User: An exposed leucine on a helix of the acyl carrier protein from Gemmatimonadales bacterium lies where the heavy and light chains of an antibody Fv meet.

The target is: MGDESRISSRVRQLLAQVLDVPPDSIGPGFSADSTGGWTSLNHLMLVSQLESEFEVVFSNQEIGELTSFTAIIEALGRRLDAGT

The starting Fv is: VH: DVQLQESGPSLVKPSQTLSLTCSVTGDSVASGHWSWIRKFPGNRLEYMGYVLLRGRTDYNPSLKSRISITRDTSKNQYYLDLNSVTTEDTATYYCANVKLNYWGQGTLVTVSA VL: DIVLTQSPATLSVTPGNSVSLSCRASQSIRNNLHWYQQKSHESPRLLIKAASTLVSGIPSRFSGSGSGTDFTLSINSVETEDFGMYFCQQERGLPPTFGGGTKLEIK

Predicted complex (target, then binder):
Amino acid sequence: MGDESRISSRVRQLLAQVLDVPPDSIGPGFSADSTGGWTSLNHLMLVSQLESEFEVVFSNQEIGELTSFTAIIEALGRRLDAGT
Amino acid sequence: DVQLQESGPSLVKPSQTLSLTCSVTGDSVASGHWSWIRKFPGNRLEYMGYVLLRGRTDYNPSLKSRISITRDTSKNQYYLDLNSVTTEDTATYYCANVKLNYWGQGTLVTVSA
Amino acid sequence: DIVLTQSPATLSVTPGNSVSLSCRASQSIRNNLHWYQQKSHESPRLLIKAASTLVSGIPSRFSGSGSGTDFTLSINSVETEDFGMYFCQQERGLPPTFGGGTKLEIK
Repeated sequence: MGDESRISSRVRQLLAQVLDVPPDSIGPGFSADSTGGWTSLNHLMLVSQLESEFEVVFSNQEIGELTSFTAIIEALGRRLDAGT
Repeated sequence: DVQLQESGPSLVKPSQTLSLTCSVTGDSVASGHWSWIRKFPGNRLEYMGYVLLRGRTDYNPSLKSRISITRDTSKNQYYLDLNSVTTEDTATYYCANVKLNYWGQGTLVTVSA
Repeated sequence: DIVLTQSPATLSVTPGNSVSLSCRASQSIRNNLHWYQQKSHESPRLLIKAASTLVSGIPSRFSGSGSGTDFTLSINSVETEDFGMYFCQQERGLPPTFGGGTKLEIK
């Protein structure tokens, strides 16, 4: 909980950079379905940048589930909250 | 600015491995996403595959287990290995970033006995 | 694979006239189509991204339109420097794929 706003802010920046959209357009409903620029290639780039930024490794199943702003935040929360 | 330069042999015999190097200047290989593209005689372009951050790779299924893309971040280079080549692999090979806004100049590789 | 079909294969034009180049996708790629120019002995250059967004530094005589499966690159008042190959490319599906190209040549 303590760094959730930092995690959210960082994820928003990465999404905006990879998808070439304004950061302000990224809210709780932001998803691959709602965003035309969220292509398969951009998805793999996004996952790679998330892994690098947060020093995590996602499984292939998790990669397929990282399709919204909130899903990404939740997945990172689980990984970074190891031991909670 | 970012510049990419291909290097390697211009002639390879059938059944051998085609090995190419891309040297990157103006950006870090470690922090970018890098690809290999080829253009066949007759102007058909093929996206061969890419290496992403931390070394994750993905390859065109048409190349299956014949292709390997690797990198050496200490040399700021990344590489293409294409195994078991045939004359059908004759093409101009380009290195590029994954989004294809930066391209090398291309290198013609001929596969011939 | 998502197939991109470009037409015509060759387009002859007198400098000063306008042209349109077609790219058709085998399935919807929304607006995820990009246009490249490749002149003789050069590497490809990105002109238009996301169907209609002109890349910084590209002359405004280039424009793109379309969505779904049908896309058009337009060049208003073709200049002699515009002759060469034009390719469309998509990354909506993997692997990314290219069209077969349109050669723009002097009439």

How does the antibody hold this site?

Advisor: Both chains close around that leucine, L41. The heavy chain follows the helix through L44, M45 and S48 to S52, while the light chain covers S40 and the preceding loop, around G36 and T39. Binder residues carry H: or L:, target residues have no prefix, and numbering is sequential along each chain. Every structure and effect here comes from computational prediction, not measurement.

User: The first step is L:R92M. This CDR-L3 arginine hydrogen-bonds to the G36 backbone, and its own backbone bonds with S40. How does predicted binding compare with the starting design?

Advisor: It is better, and this variant becomes the incumbent, the best design so far. Methionine gives up the G36 bond, keeps the S40 bonds and rests against T39, while L:R30 settles against G36. An uncharged side chain probably suits the threonine's methyl group.

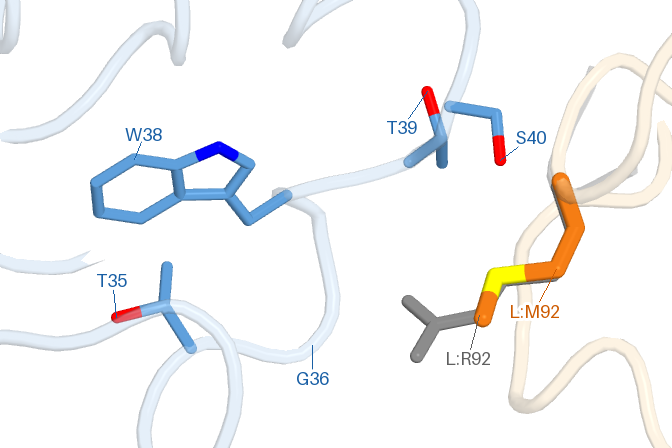
L:R92M near target T35, G36, W38, T39 and S40, with the old side chain gray, the new one orange and the target's residues blue. Here and below, any dashes link polar atoms that lie close in one sampled model; the text follows the consensus of the predictions, so the two can differ.

User: Next door, L:G93 only grazes S40. Does predicted binding go down after L:G93P?

Advisor: Yes, sharply. Proline still just grazes S40, but L:M92 loses its backbone bonds to that serine, and new bonds from the heavy chain do not compensate. The rigid ring probably denies the loop a shape that glycine allows.

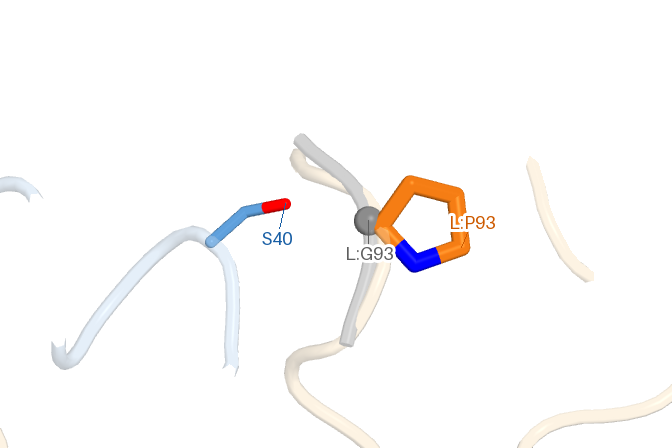
L:G93P beside target S40.

User: L:R30, in CDR-L1, touches G36 and hydrogen-bonds to the backbones of G36 and W38. Would L:R30L be expected to bind less well than the incumbent?

Advisor: No, about as well, and the incumbent stays. Leucine keeps the G36 contact without the hydrogen bonds, and two CDR-L3 contacts, with T39 and L44, drop out. The arginine's bonds may be worth little because water competes for them.

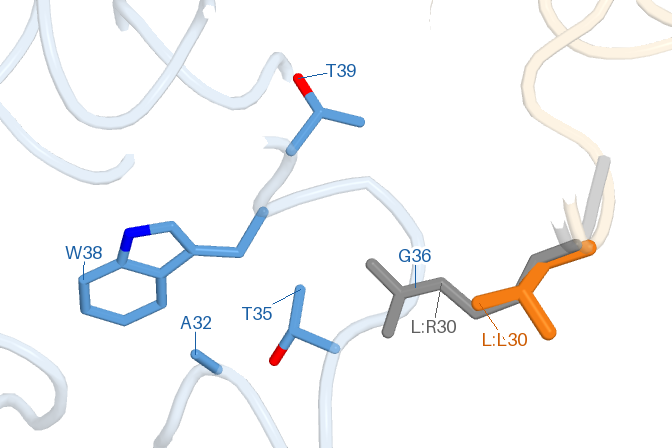
L:R30L with target T35, G36, W38 and T39.

User: H:H33, in CDR-H1, lies against M45 and hydrogen-bonds to Q49, while L:E91, in CDR-L3, touches L41. Is predicted binding preserved, improved or reduced following H:H33S+L:E91W?

Advisor: Greatly reduced. The variant cannot be placed on the target with confidence, so there are no new contacts to trust. Serine might leave a gap, or tryptophan might crowd L41, but this step cannot separate the two.

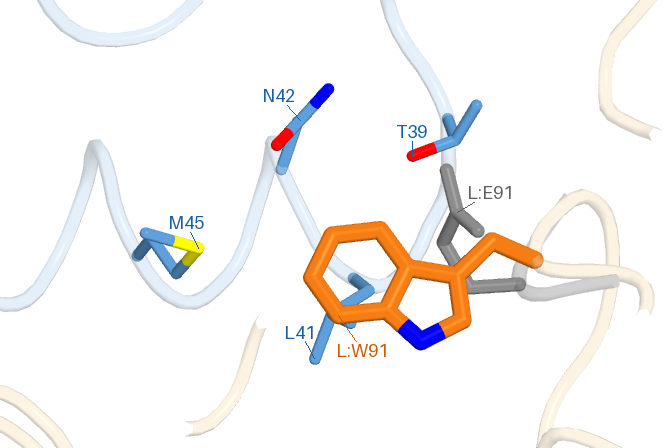
L:E91W, laid onto the earlier design's pose, with target T39, L41, N42 and M45.

User: L:L94, also in CDR-L3, nestles against S40, L41 and L44. How should L:L94M rank against the incumbent in predicted binding?

Advisor: Far below it. Methionine finds no consistent contact with the target. Both side chains are hydrophobic, so leucine's branched shape is probably what fits this patch.

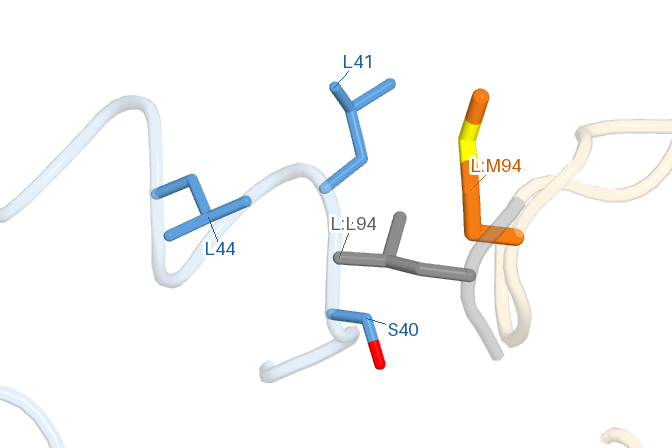
L:L94M with target S40, L41 and L44.

User: H:K99, in CDR-H3, hydrogen-bonds to N42 and lies along M45, which H:H33 also touches while bonding to Q49. Following H:H33T+H:K99Y, how does modelled binding compare?

Advisor: It is worse. Tyrosine keeps the N42 bond and spreads over L41, N42 and M45, while threonine holds M45 but loses Q49. That lost bond may matter, though either change could be responsible.

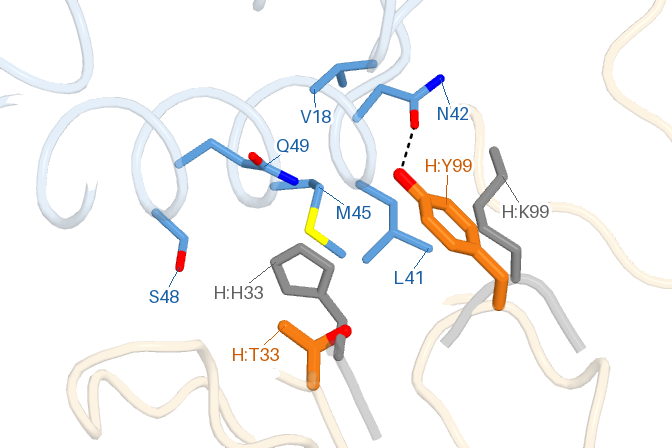
H:H33T+H:K99Y with target L41, N42, M45 and Q49.

User: Back to L:L94 and its contacts with S40, L41 and L44. Does L:L94N lower predicted binding?

Advisor: Yes. Asparagine makes no lasting contact, and L:M92 slips off T39. A polar amide is a poor partner for two leucines, but methionine loses more, so the position seems to need shape as well as hydrophobicity.

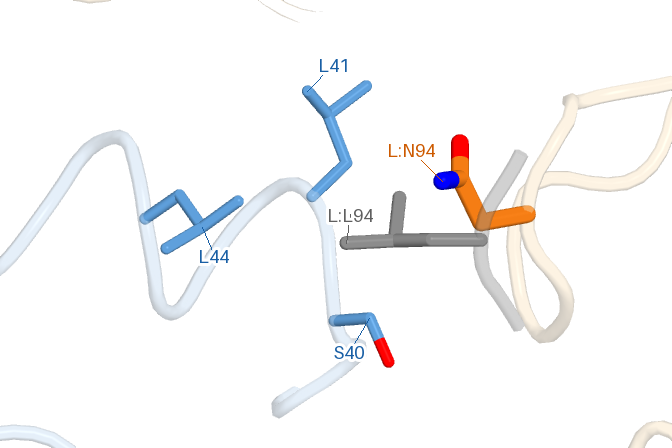
L:L94N with target S40, L41 and L44.

User: H:R54, in CDR-H2, leans on E51 and S52. Would H:R54S be predicted to bind less well?

Advisor: No, it would bind better, and it becomes the incumbent. Serine touches S48 and hydrogen-bonds to E51. H:R56, already salt-bridged to E51, now also lies against it and bonds to the F58 backbone, although H:L53 eases off S48. Removing one bulky cation probably lets the other settle in.

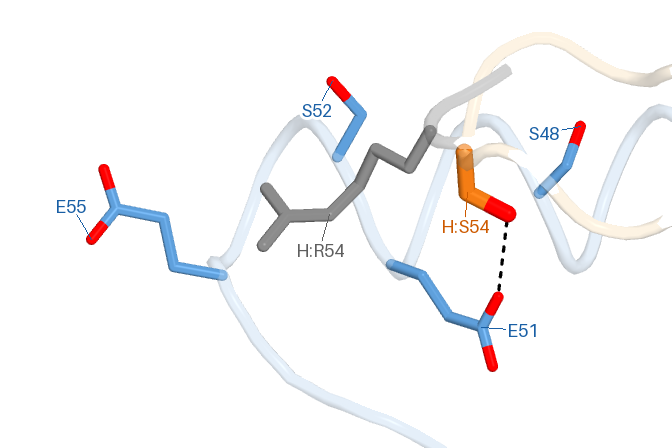
H:R54S with target S48, E51, S52 and E55.

User: In the same loop, H:L52 sits against L44 and S48. Does H:L52V preserve, improve or reduce predicted binding?

Advisor: It reduces it greatly. Valine keeps S48 but loses L44, and H:R56 fits less closely against E51. Neighbors pick up contacts with S48 and L41, yet the extra carbon that lets leucine reach L44 appears to count for more.

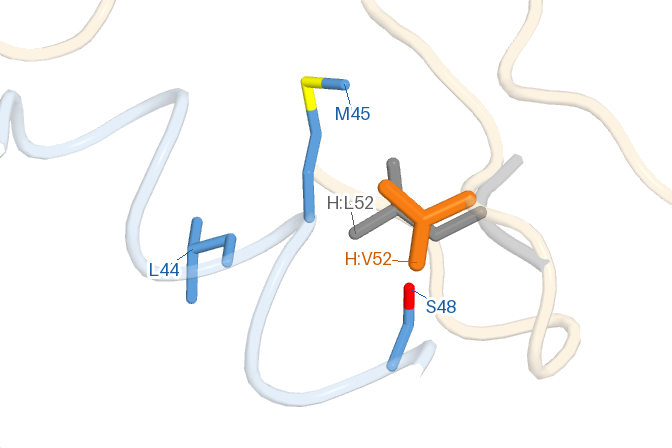
H:L52V with target L44, M45 and S48.

User: L:M92 rests on T39, with its backbone bonded to S40. Where does L:M92K rank in the predictions?

Advisor: Below the incumbent. Lysine makes the same contacts, so they do not explain the drop. Since arginine also trails methionine here, positive charge may be unwelcome.

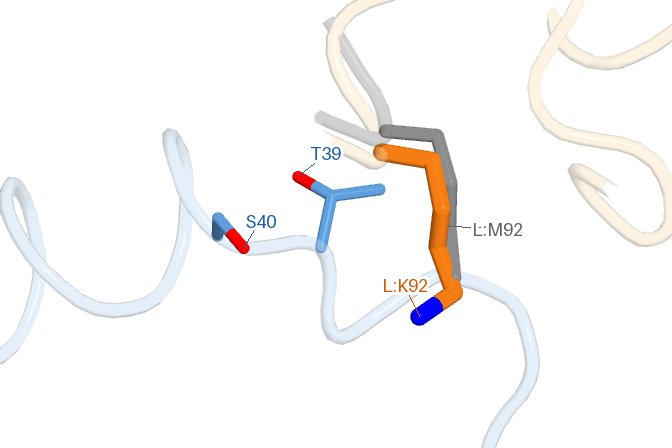
L:M92K with target T39 and S40.

User: H:L53, in CDR-H2, now only brushes S48, Q49 and S52. How does predicted binding compare following H:L53D?

Advisor: It is worse. Aspartate touches S48 and Q49 and hydrogen-bonds to S48, while H:S54 trades its E51 bond for bonds to S48. The added bonds may not repay the cost of taking a carboxylate out of water near the acidic E51.

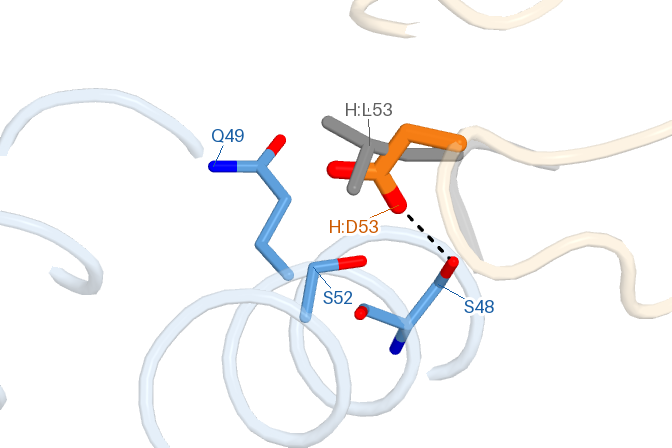
H:L53D with target S48, Q49 and S52.

User: L:N32, in CDR-L1, bonds to the G36 backbone and touches T39. Is binding expected to fall with L:N32Y?

Advisor: Yes, it falls. Tyrosine covers G36, G37 and T39 and bonds to both glycine backbones, but L:M92 loses T39 and one of its S40 bonds. The ring seems to gain its contacts by displacing a neighbor.

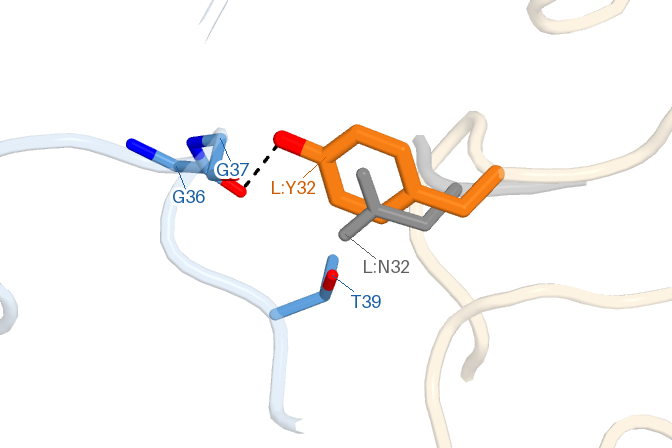
L:N32Y with target G36, G37 and T39.

User: In the incumbent, H:H33 lies against both M45 and Q49 and hydrogen-bonds to Q49. Would H:H33Y bind less well in the model?

Advisor: Yes, less well. Tyrosine keeps M45 and the hydrogen bond but no longer fits snugly against Q49. Histidine's smaller ring probably serves both residues better.

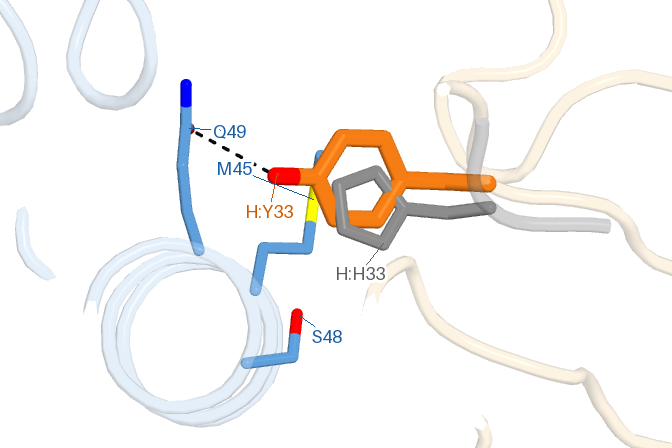
H:H33Y with target M45, S48 and Q49.

User: Take H:H33, on M45 and Q49, together with H:L53, which skims S48, Q49 and S52. Is predicted binding preserved, improved or reduced by H:H33Q+H:L53N?

Advisor: Reduced, by a wide margin. Glutamine hardly reaches M45 or Q49. Asparagine meets S48 and Q49 and bonds to S48, while H:S54 loses its E51 bond and H:R56 loosens from E51. The shift toward S48 resembles that with aspartate, but the blame cannot be divided between these changes.

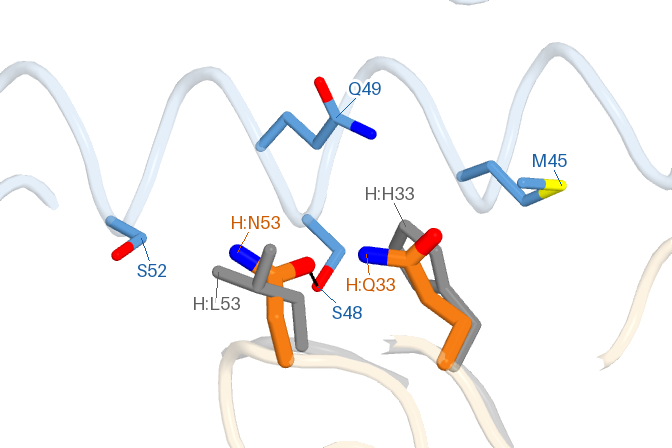
H:H33Q+H:L53N with target M45, S48, Q49 and S52.

User: L:E91 lies against T39 and L41. How should L:E91N be ranked for predicted binding?

Advisor: Far below the incumbent. Both contacts give way to a backbone hydrogen bond to T39. H:K99 also loses N42 and bonds to the V18 backbone, and L:M92 leaves T39. Glutamate's length may cover L41, and its charge may help position the lysine.

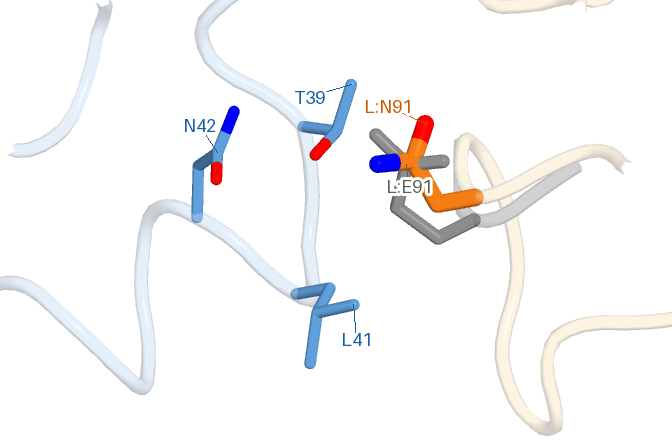
L:E91N with target T39, L41 and N42.

User: H:Y50, in CDR-H2, covers L41 and L44, and H:L53 has only a light touch on S48, Q49 and S52. Following H:Y50F+H:L53I, how does predicted binding compare?

Advisor: It is better, making this the new incumbent. Phenylalanine keeps both leucines, isoleucine sits firmly against S48, Q49 and S52, and H:L52 gains M45, though L:E91 leaves T39. Shedding a hydroxyl may suit the hydrophobic patch, and isoleucine's branching may fit the helix, but neither change is tested alone.

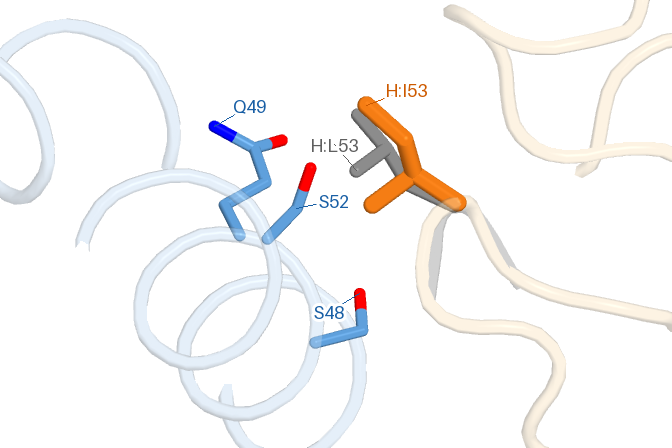
H:L53I with target S48, Q49 and S52.

User: H:H33 still touches M45 and Q49 and bonds to Q49. Does predicted binding go down after H:H33W?

Advisor: Yes. Tryptophan keeps M45 but leaves Q49 to bond with S48, and H:V98 shifts from M45 to L41. As with tyrosine, a larger ring seems to fit this space less well.

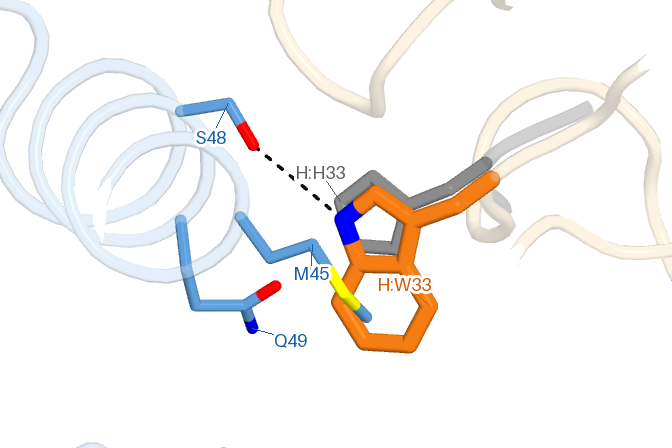
H:H33W with target M45, S48 and Q49.

User: Which design comes out best overall?

Advisor: The one carrying H:Y50F+H:L53I+H:R54S+L:R92M. It is predicted to bind far better than the start, with a confidently modelled interface.

Its sequence is: VH: DVQLQESGPSLVKPSQTLSLTCSVTGDSVASGHWSWIRKFPGNRLEYMGFVLISGRTDYNPSLKSRISITRDTSKNQYYLDLNSVTTEDTATYYCANVKLNYWGQGTLVTVSA VL: DIVLTQSPATLSVTPGNSVSLSCRASQSIRNNLHWYQQKSHESPRLLIKAASTLVSGIPSRFSGSGSGTDFTLSINSVETEDFGMYFCQQEMGLPPTFGGGTKLEIK

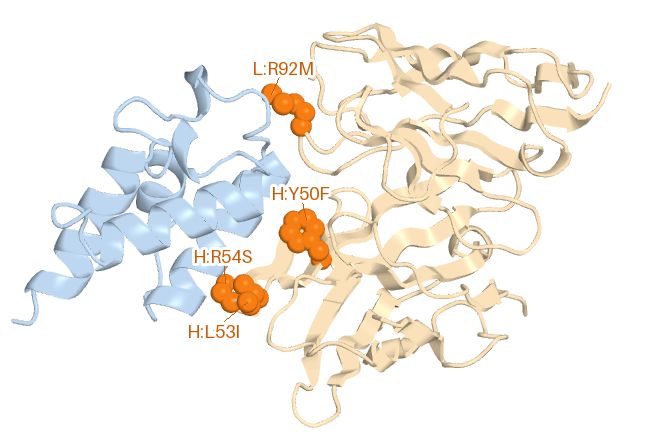
The whole final complex, with the target pale blue, the binder pale orange and the side chains that differ from the start as orange spheres.

User: So what does this target want from a binder?

Advisor: The predictions favor closely fitted hydrophobic cover for L41, L44 and M45. Leucines at H:52 and L:94 provide it, alongside an aromatic ring at H:50 and valine at H:98. Even conservative replacements of those leucines are costly.

Around that core, they favor histidine at H:33 for M45 and Q49, and glutamate at L:91 against L41, with H:K99 bonding to N42. Farther along the helix, the preferred arrangement is a branched hydrophobic residue at H:53 and a small serine at H:54, leaving H:R56 to pair with E51. At the loop end, they favor uncharged methionine at L:92, with its backbone bonded to S40, glycine at L:93 and compact asparagine at L:32. L:30 tolerates either arginine or leucine.

The predictions argue against larger rings at H:33 or L:32, proline at L:93, positive charge at L:92 and negative charge at H:53. They also argue against adding hydrogen bonds at the expense of a neighbor's hold on S40 or E51.